User: The target is an HK97 gp10 family phage protein, and the binder is a nanobody. What chemical problem does the site pose?

Target: MARRGPTVRITGLDRLRVQLDELSDDVKEALKKAVKESAEAVRDDTKRNVRVGEGTLRDNVGIEYEEDGFVATVGWHDDRHFYAAFHEHGTRRFPAQPALAPALEAERPRYRARLTEEVRRVLR

Starting nanobody: QLQLVESGGGLVQAGGSMRLSCAASGSISSLLMGWHRQAPGKQRELVAAILVDIGVYDDSVKGRFTISRDNTKNTVYLQMNSLKVEDTAVYYCARGRNLRRNDADYWGQGTQVTVSS

The two are predicted to dock like this:
């Protein structure tokens, strides 16, 4: 089984999938748009957080979508970038210099605003 | 079939507060729920809606009203503060796929809120 680099998961709506057919297409698209915008912000912030001199890691921060766009993962989805975990979490001999975790923490309050704005726009 | 029963309405002086409750006959944890109101001579309008824990509000009530839910009690609340005479209306609890005006699947019978000057 190939190893992958570290990722973070944007999962604001997994608990809604039983009830998704109770929502209109417009509401569902608003939710997916919020997930997409959040994932892009986390990816972009992660790229900015990557240490100077780590251009390959910076260039390969990616997004994968799951659950028809209601879930996203951001980070390094490729076994060629597994070493990103050593930078993110550190080792006994090398201190952590996280890029993903700060990006996720910065997005957390913004995600609620994005979600609220998209739902409000559809419900006007 | 889902049944919605509103309570908590009544007479209140301007500037006062009131909390409305909407008891549902079944689980509402994943549903889009909301409150509408209809003032005399006006069309029914959306006041607030809640999806999961995200509340959205009409501009006329933003900052004064708060929608919330207690999923263990299958109940949606509307906390109304700084009430104005213009808030006088029948308030309806609603459930629907999109709660734009009159696009709800289920409505309660309504509860009267009267704000006196």
């Amino acid at each position: 089984m190939a190893r992958r680099g570290p990722t973070v998961r944007i999962t604001g709506l997994d608990r809604l999938r039983v009830q998704l057919d109770e929502l209109s297409d417009d509401v569902k698209e608003a939710l997916k748009k919020a997930v997409k915008e959040s994932a892009e912000a986390v990816r972009d912030d992660t790229k900015r957080n990557v240490r100077v001199g780590e251009g390959t890691l910076r260039d390969n921060v990616g997004i994968e979508y799951e659950e028809d766009g209601f879930v996203a993962t951001v980070g390094w989805h490729d076994d060629r970038h597994f070493y990103a975990a050593f930078h993110e979490h550190g080792t006994r001999r090398f201190p952590a210099q996280p890029a993903l975790a700060p990006a996720l923490e910065a997005e957390r309050p913004r995600y609620r605003a994005r979600l609220t704005e998209e739902v409000r726009r559809v419900l006007r | 079939q889902l049944q919605l029963v509103e309570s908590g309405g009544g007479l209140v002086q301007a500037g006062g507060s009131m909390r409305l409750s909407c008891a549902a006959s079944g689980s509402i944890s994943s549903l889009l729920m909301g409150w509408h109101r209809q003032a005399p001579g006006k069309q029914r309008e959306l006041v607030a809606a809640i999806l999961v824990d995200i509340g959205v509000y009409d501009d006329s009530v933003k900052g004064r009203f708060t929608i919330s839910r207690d999923n263990t009690k299958n109940t949606v609340y509307l906390q109304m503060n700084s009430l104005k005479v213009e808030d006088t209306a029948v308030y309806y609890c609603a459930r629907g796929r999109n709660l734009r005006r009159n696009d709800a699947d289920y409505w309660g019978q309504g509860t009267q809120v009267t704000v006196s000057s």

Advisor: The site mixes greasy leucines and valines with charged residues, across helices and loops. A binder has to cover the nonpolar surface while leaving charges and exposed backbone with partners or water. All structures and outcomes here are computed, not measured. Numbering runs sequentially along each chain, without an antibody scheme.

User: Does L51F strengthen binding to the target?

Advisor: No, predicted binding gets weaker. In CDR2, L51 rests against target L31, whereas phenylalanine yields no reliable pose. The rigid ring may fit this nonpolar spot less well.

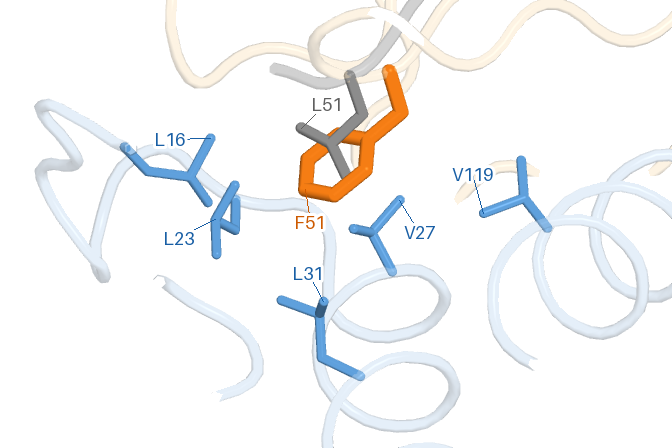
L51F near target L23, V27 and L31, with the old side chain gray, the new one orange and target residues blue. Here and below, any dashes link polar atoms that lie close in one sampled model; some don't hold up in repeat predictions, and the text doesn't count them.

User: Tell me if L99R compromises binding.

Advisor: Yes, predicted binding is badly compromised. L99 in CDR3 only grazes target L123, yet arginine leaves the complex uncertain. So light a contact doesn't explain the loss.

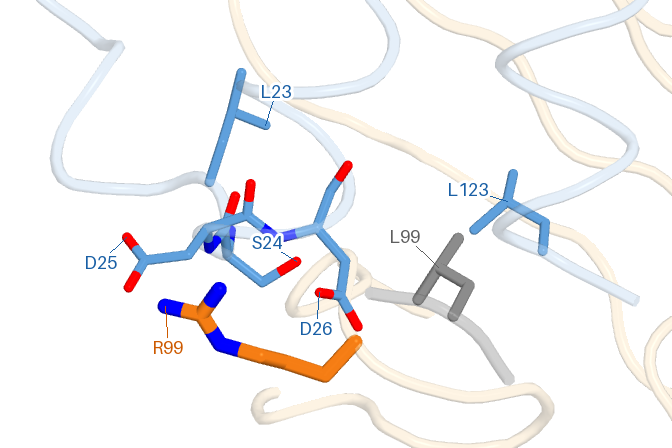
L99R laid onto the earlier design's pose, near target S24, D26 and L123.

User: How would R97K change the interaction?

Advisor: It is predicted to strengthen it, making this the best design so far. Like arginine, this CDR3 lysine lies along target E22, L23 and S24 and pairs with the S24 backbone. It adds a hydrogen bond to the backbone of target D21, while binder L51 gains target L13 and L23. The slimmer cation may let the loops settle better.

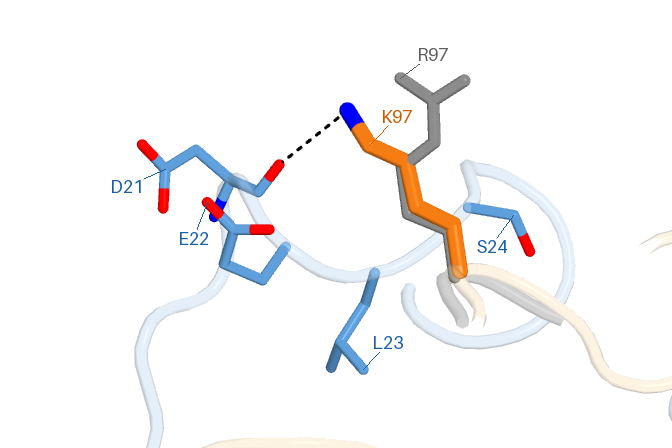
R97K beside target D21, E22, L23 and S24.

User: With K97 kept, does N98L strengthen binding?

Advisor: No, modelled binding gets much weaker. N98 in CDR3 brushes a mixed patch including target S24, D26 and V27, and leucine gives no dependable pose. The polar amide may matter here.

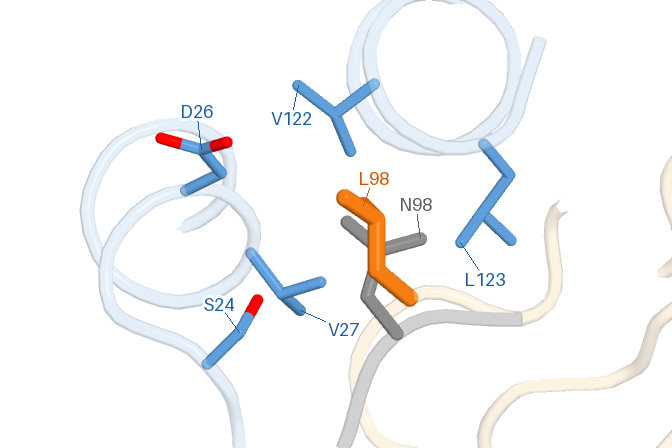
N98L near target S24, D26 and V27.

User: Tell me if V56D compromises binding.

Advisor: Yes, severely, in the prediction. V56 in CDR2 nestles against target T116, V119 and R120; with aspartate, the binder cannot be placed reliably. Despite the nearby arginine, this helical surface seems to prefer nonpolar packing.

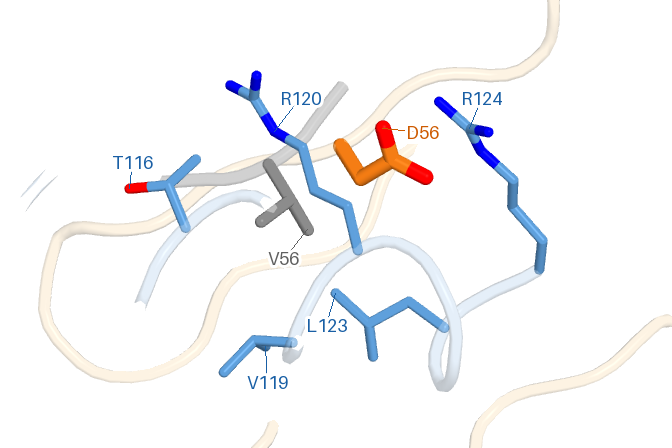
V56D beside target T116, V119 and R120.

User: How would K97N change the interaction?

Advisor: It would be expected to weaken it greatly. K97 stretches along target D21 through S24, while asparagine produces no convincing complex. It probably lacks the reach and charge that lysine and arginine offer this acidic loop.

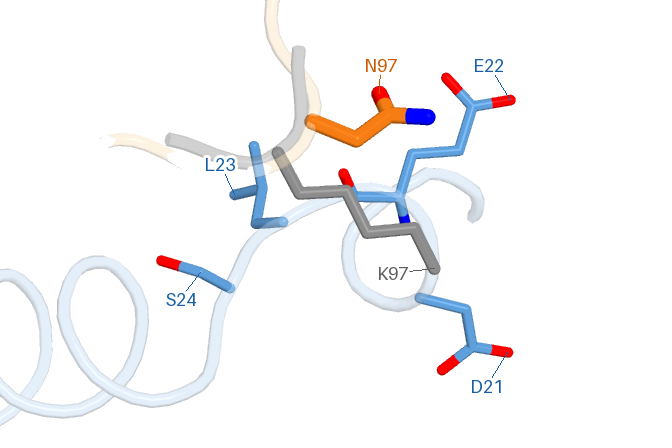
K97N beside target D21 through S24.

User: Does N98W strengthen binding?

Advisor: No, computed binding gets weaker. Tryptophan presses on target S24 and D26, which asparagine only skims, but the binder shifts and its L32 loses target L123. Since leucine also fares poorly, position 98 seems to favor something small and polar.

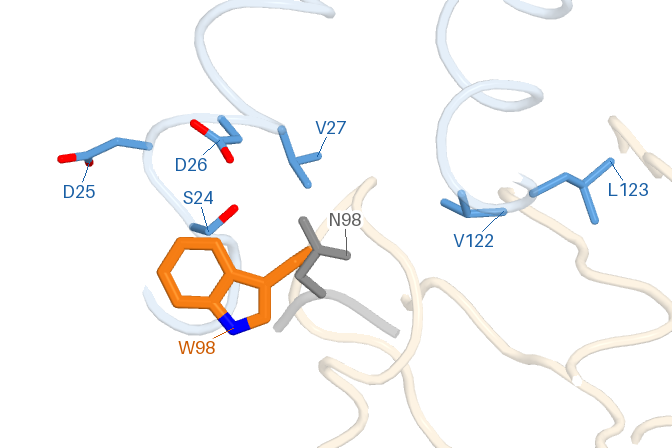
N98W near target S24, D26 and L123.

User: Tell me if the binder edit L31Y compromises binding.

Advisor: It doesn't; it strengthens predicted binding, and joins K97 in the best design so far. This CDR1 position keeps its contact with target E22 and adds Q19, while binder K97 gains a salt bridge to E22. A ring with a hydroxyl plausibly suits these polar neighbors better than leucine does.

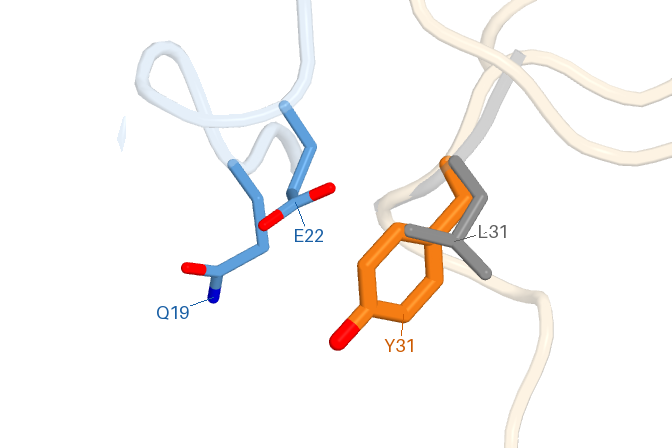
L31Y beside target Q19 and E22.

User: How would V52E change the interaction?

Advisor: It would weaken it sharply, by prediction. Either residue at this CDR2 position touches target L13, but with glutamate, binder V56 loses target T116 and binder D59 loses its salt bridge to target R120. A charge against leucine may unsettle the wider interface.

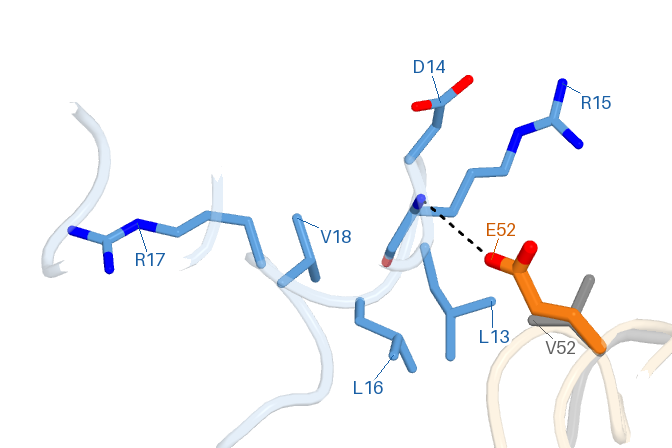
V52E near target L13 through V18.

User: Does V56E strengthen binding?

Advisor: No, predicted binding gets far weaker. Valine's fit against target T116, V119 and R120 gives way to an uncertain pose. Both acids fare badly, suggesting that extra length cannot make up for a negative charge here.

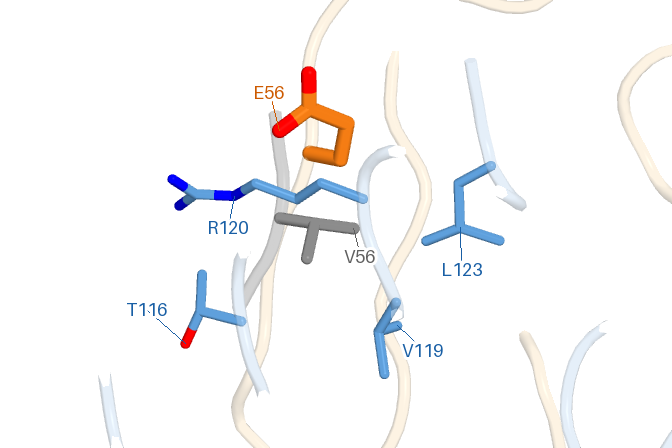
V56E beside target T116, V119 and R120.

User: Tell me if S30R compromises binding.

Advisor: It doesn't; modelled binding strengthens, and R30 joins Y31 and K97 in the best design so far. In CDR1, serine already touches target V18 and Q19 and pairs with the Q19 backbone. Arginine keeps all this, lies against target R17, and hydrogen-bonds to Q19 and the backbones of R15 and V18. Its long, donor-rich side chain can reach backbone oxygens, which may explain why it suits a loop carrying arginines of its own.

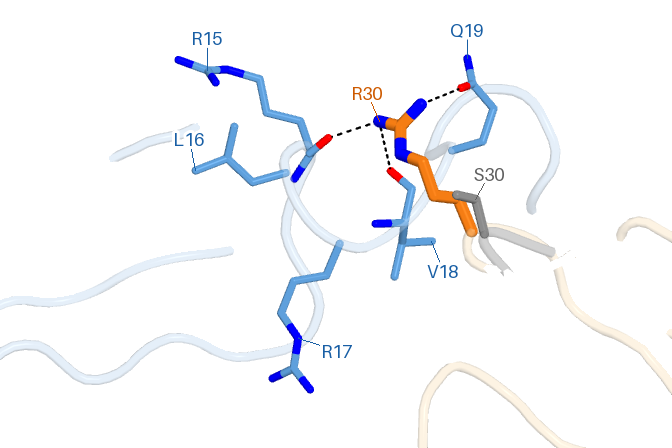
S30R beside target R15 through Q19.

User: How would R30W change the interaction?

Advisor: It is expected to weaken it greatly. Tryptophan covers target R15, R17, V18 and Q19 but makes none of arginine's hydrogen bonds, and binder R95 loses its salt bridge to target E22. Bulk apparently cannot replace those polar links.

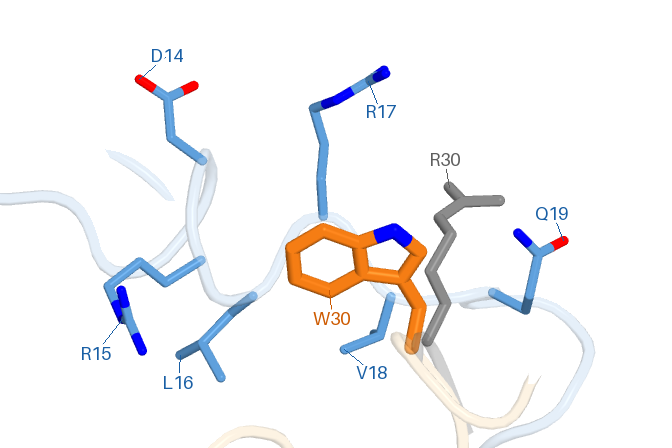
R30W beside target R15, R17, V18 and Q19.

User: Does G55L strengthen binding?

Advisor: No, predicted binding stays about the same, so glycine remains. Either residue at this CDR2 position hardly reaches target T116. Neighboring contacts rearrange, but the added side chain seems to have little to grip.

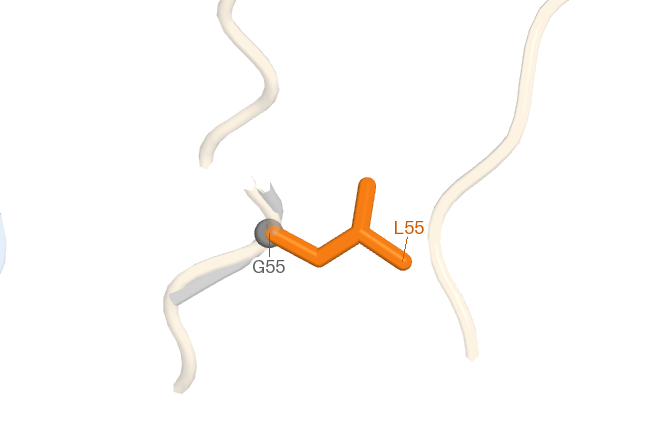
G55L, with no target residue close enough to be drawn.

User: Tell me if I54S compromises binding.

Advisor: Yes, computed binding suffers heavily. I54 in CDR2 sits against target R112, L115 and T116, and the serine variant has no trustworthy pose. Serine is probably too small and polar to cover that helix face.

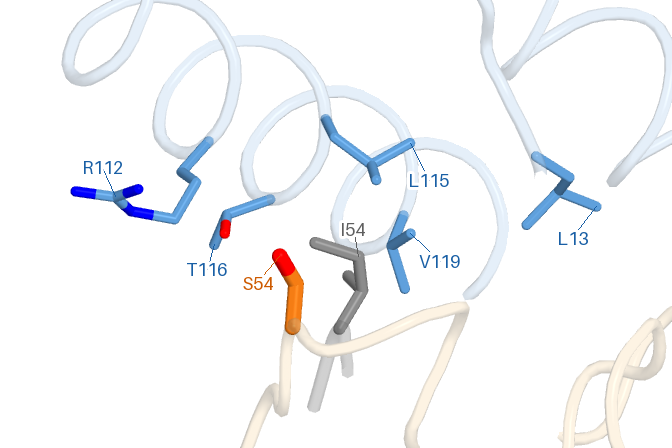
I54S beside target R112, L115 and T116.

User: How would L99A change the interaction?

Advisor: It would weaken it greatly, according to the prediction. As with arginine, no reliable pose emerges, which leucine's marginal contact with the target doesn't explain. L99 might instead support the shape of CDR3.

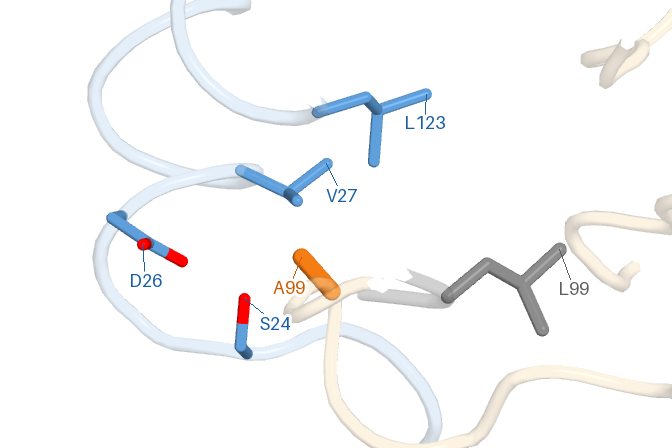
L99A laid onto the earlier design's pose, near target S24, D26, V27 and L123.

User: Does R30E strengthen binding?

Advisor: No, predicted binding gets much weaker. Glutamate touches only target V18, arginine's hydrogen bonds vanish, and binder L51 loses target V18 and L31. An acid might look suited to target R15 and R17, but its side chain cannot donate hydrogen bonds to backbone oxygens, which likely matters more.

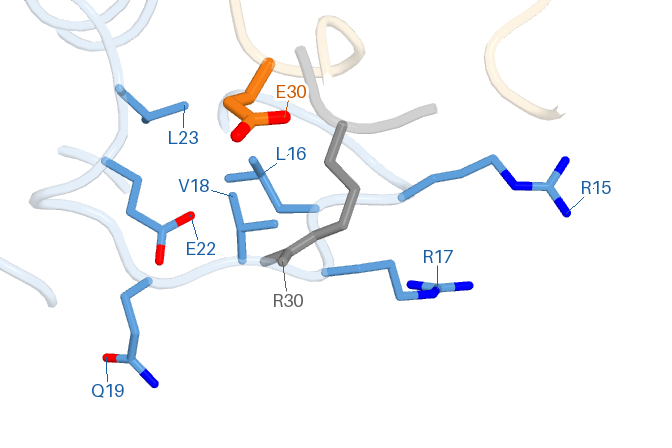
R30E near target R15, R17, V18 and Q19.

User: Which variant is best overall?

Advisor: The one carrying S30R+L31Y+R97K, which is predicted to bind far better than the start and has a confidently modelled interface.

Final nanobody: QLQLVESGGGLVQAGGSMRLSCAASGSISRYLMGWHRQAPGKQRELVAAILVDIGVYDDSVKGRFTISRDNTKNTVYLQMNSLKVEDTAVYYCARGKNLRRNDADYWGQGTQVTVSS

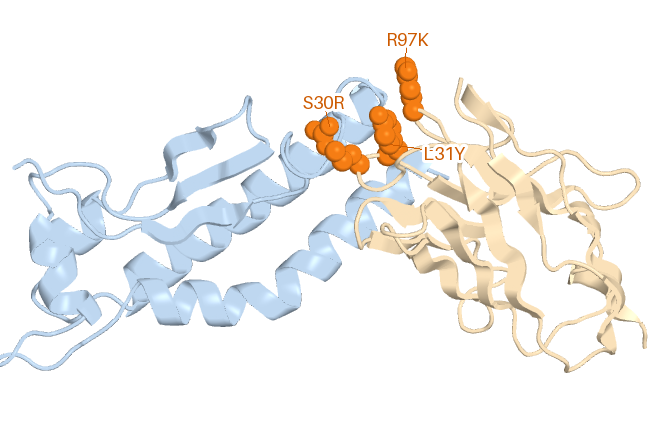
The whole final complex, with the target pale blue, the binder pale orange and the S30R+L31Y+R97K side chains as orange spheres.

User: What does this target want from a binder?

Advisor: Along the target loop from R15 to S24, the predictions favor polar side chains with reach: arginine at binder position 30 to bond with backbone, tyrosine at 31 against target Q19 and E22, and lysine at 97, which joins binder R95 in pairing with E22.

Against the helices and nearby nonpolar residues, they favor aliphatic side chains at binder L51, V52, I54 and V56, with binder D53 forming a salt bridge to target R112. In CDR3, they prefer a small polar residue at 98 and leucine at 99, although its role is unclear.

They argue against acids at 30, 52 and 56, bulky rings at 30, 51 and 98, leucine at 98, short polar residues at 54 and 97, and alanine or arginine at 99.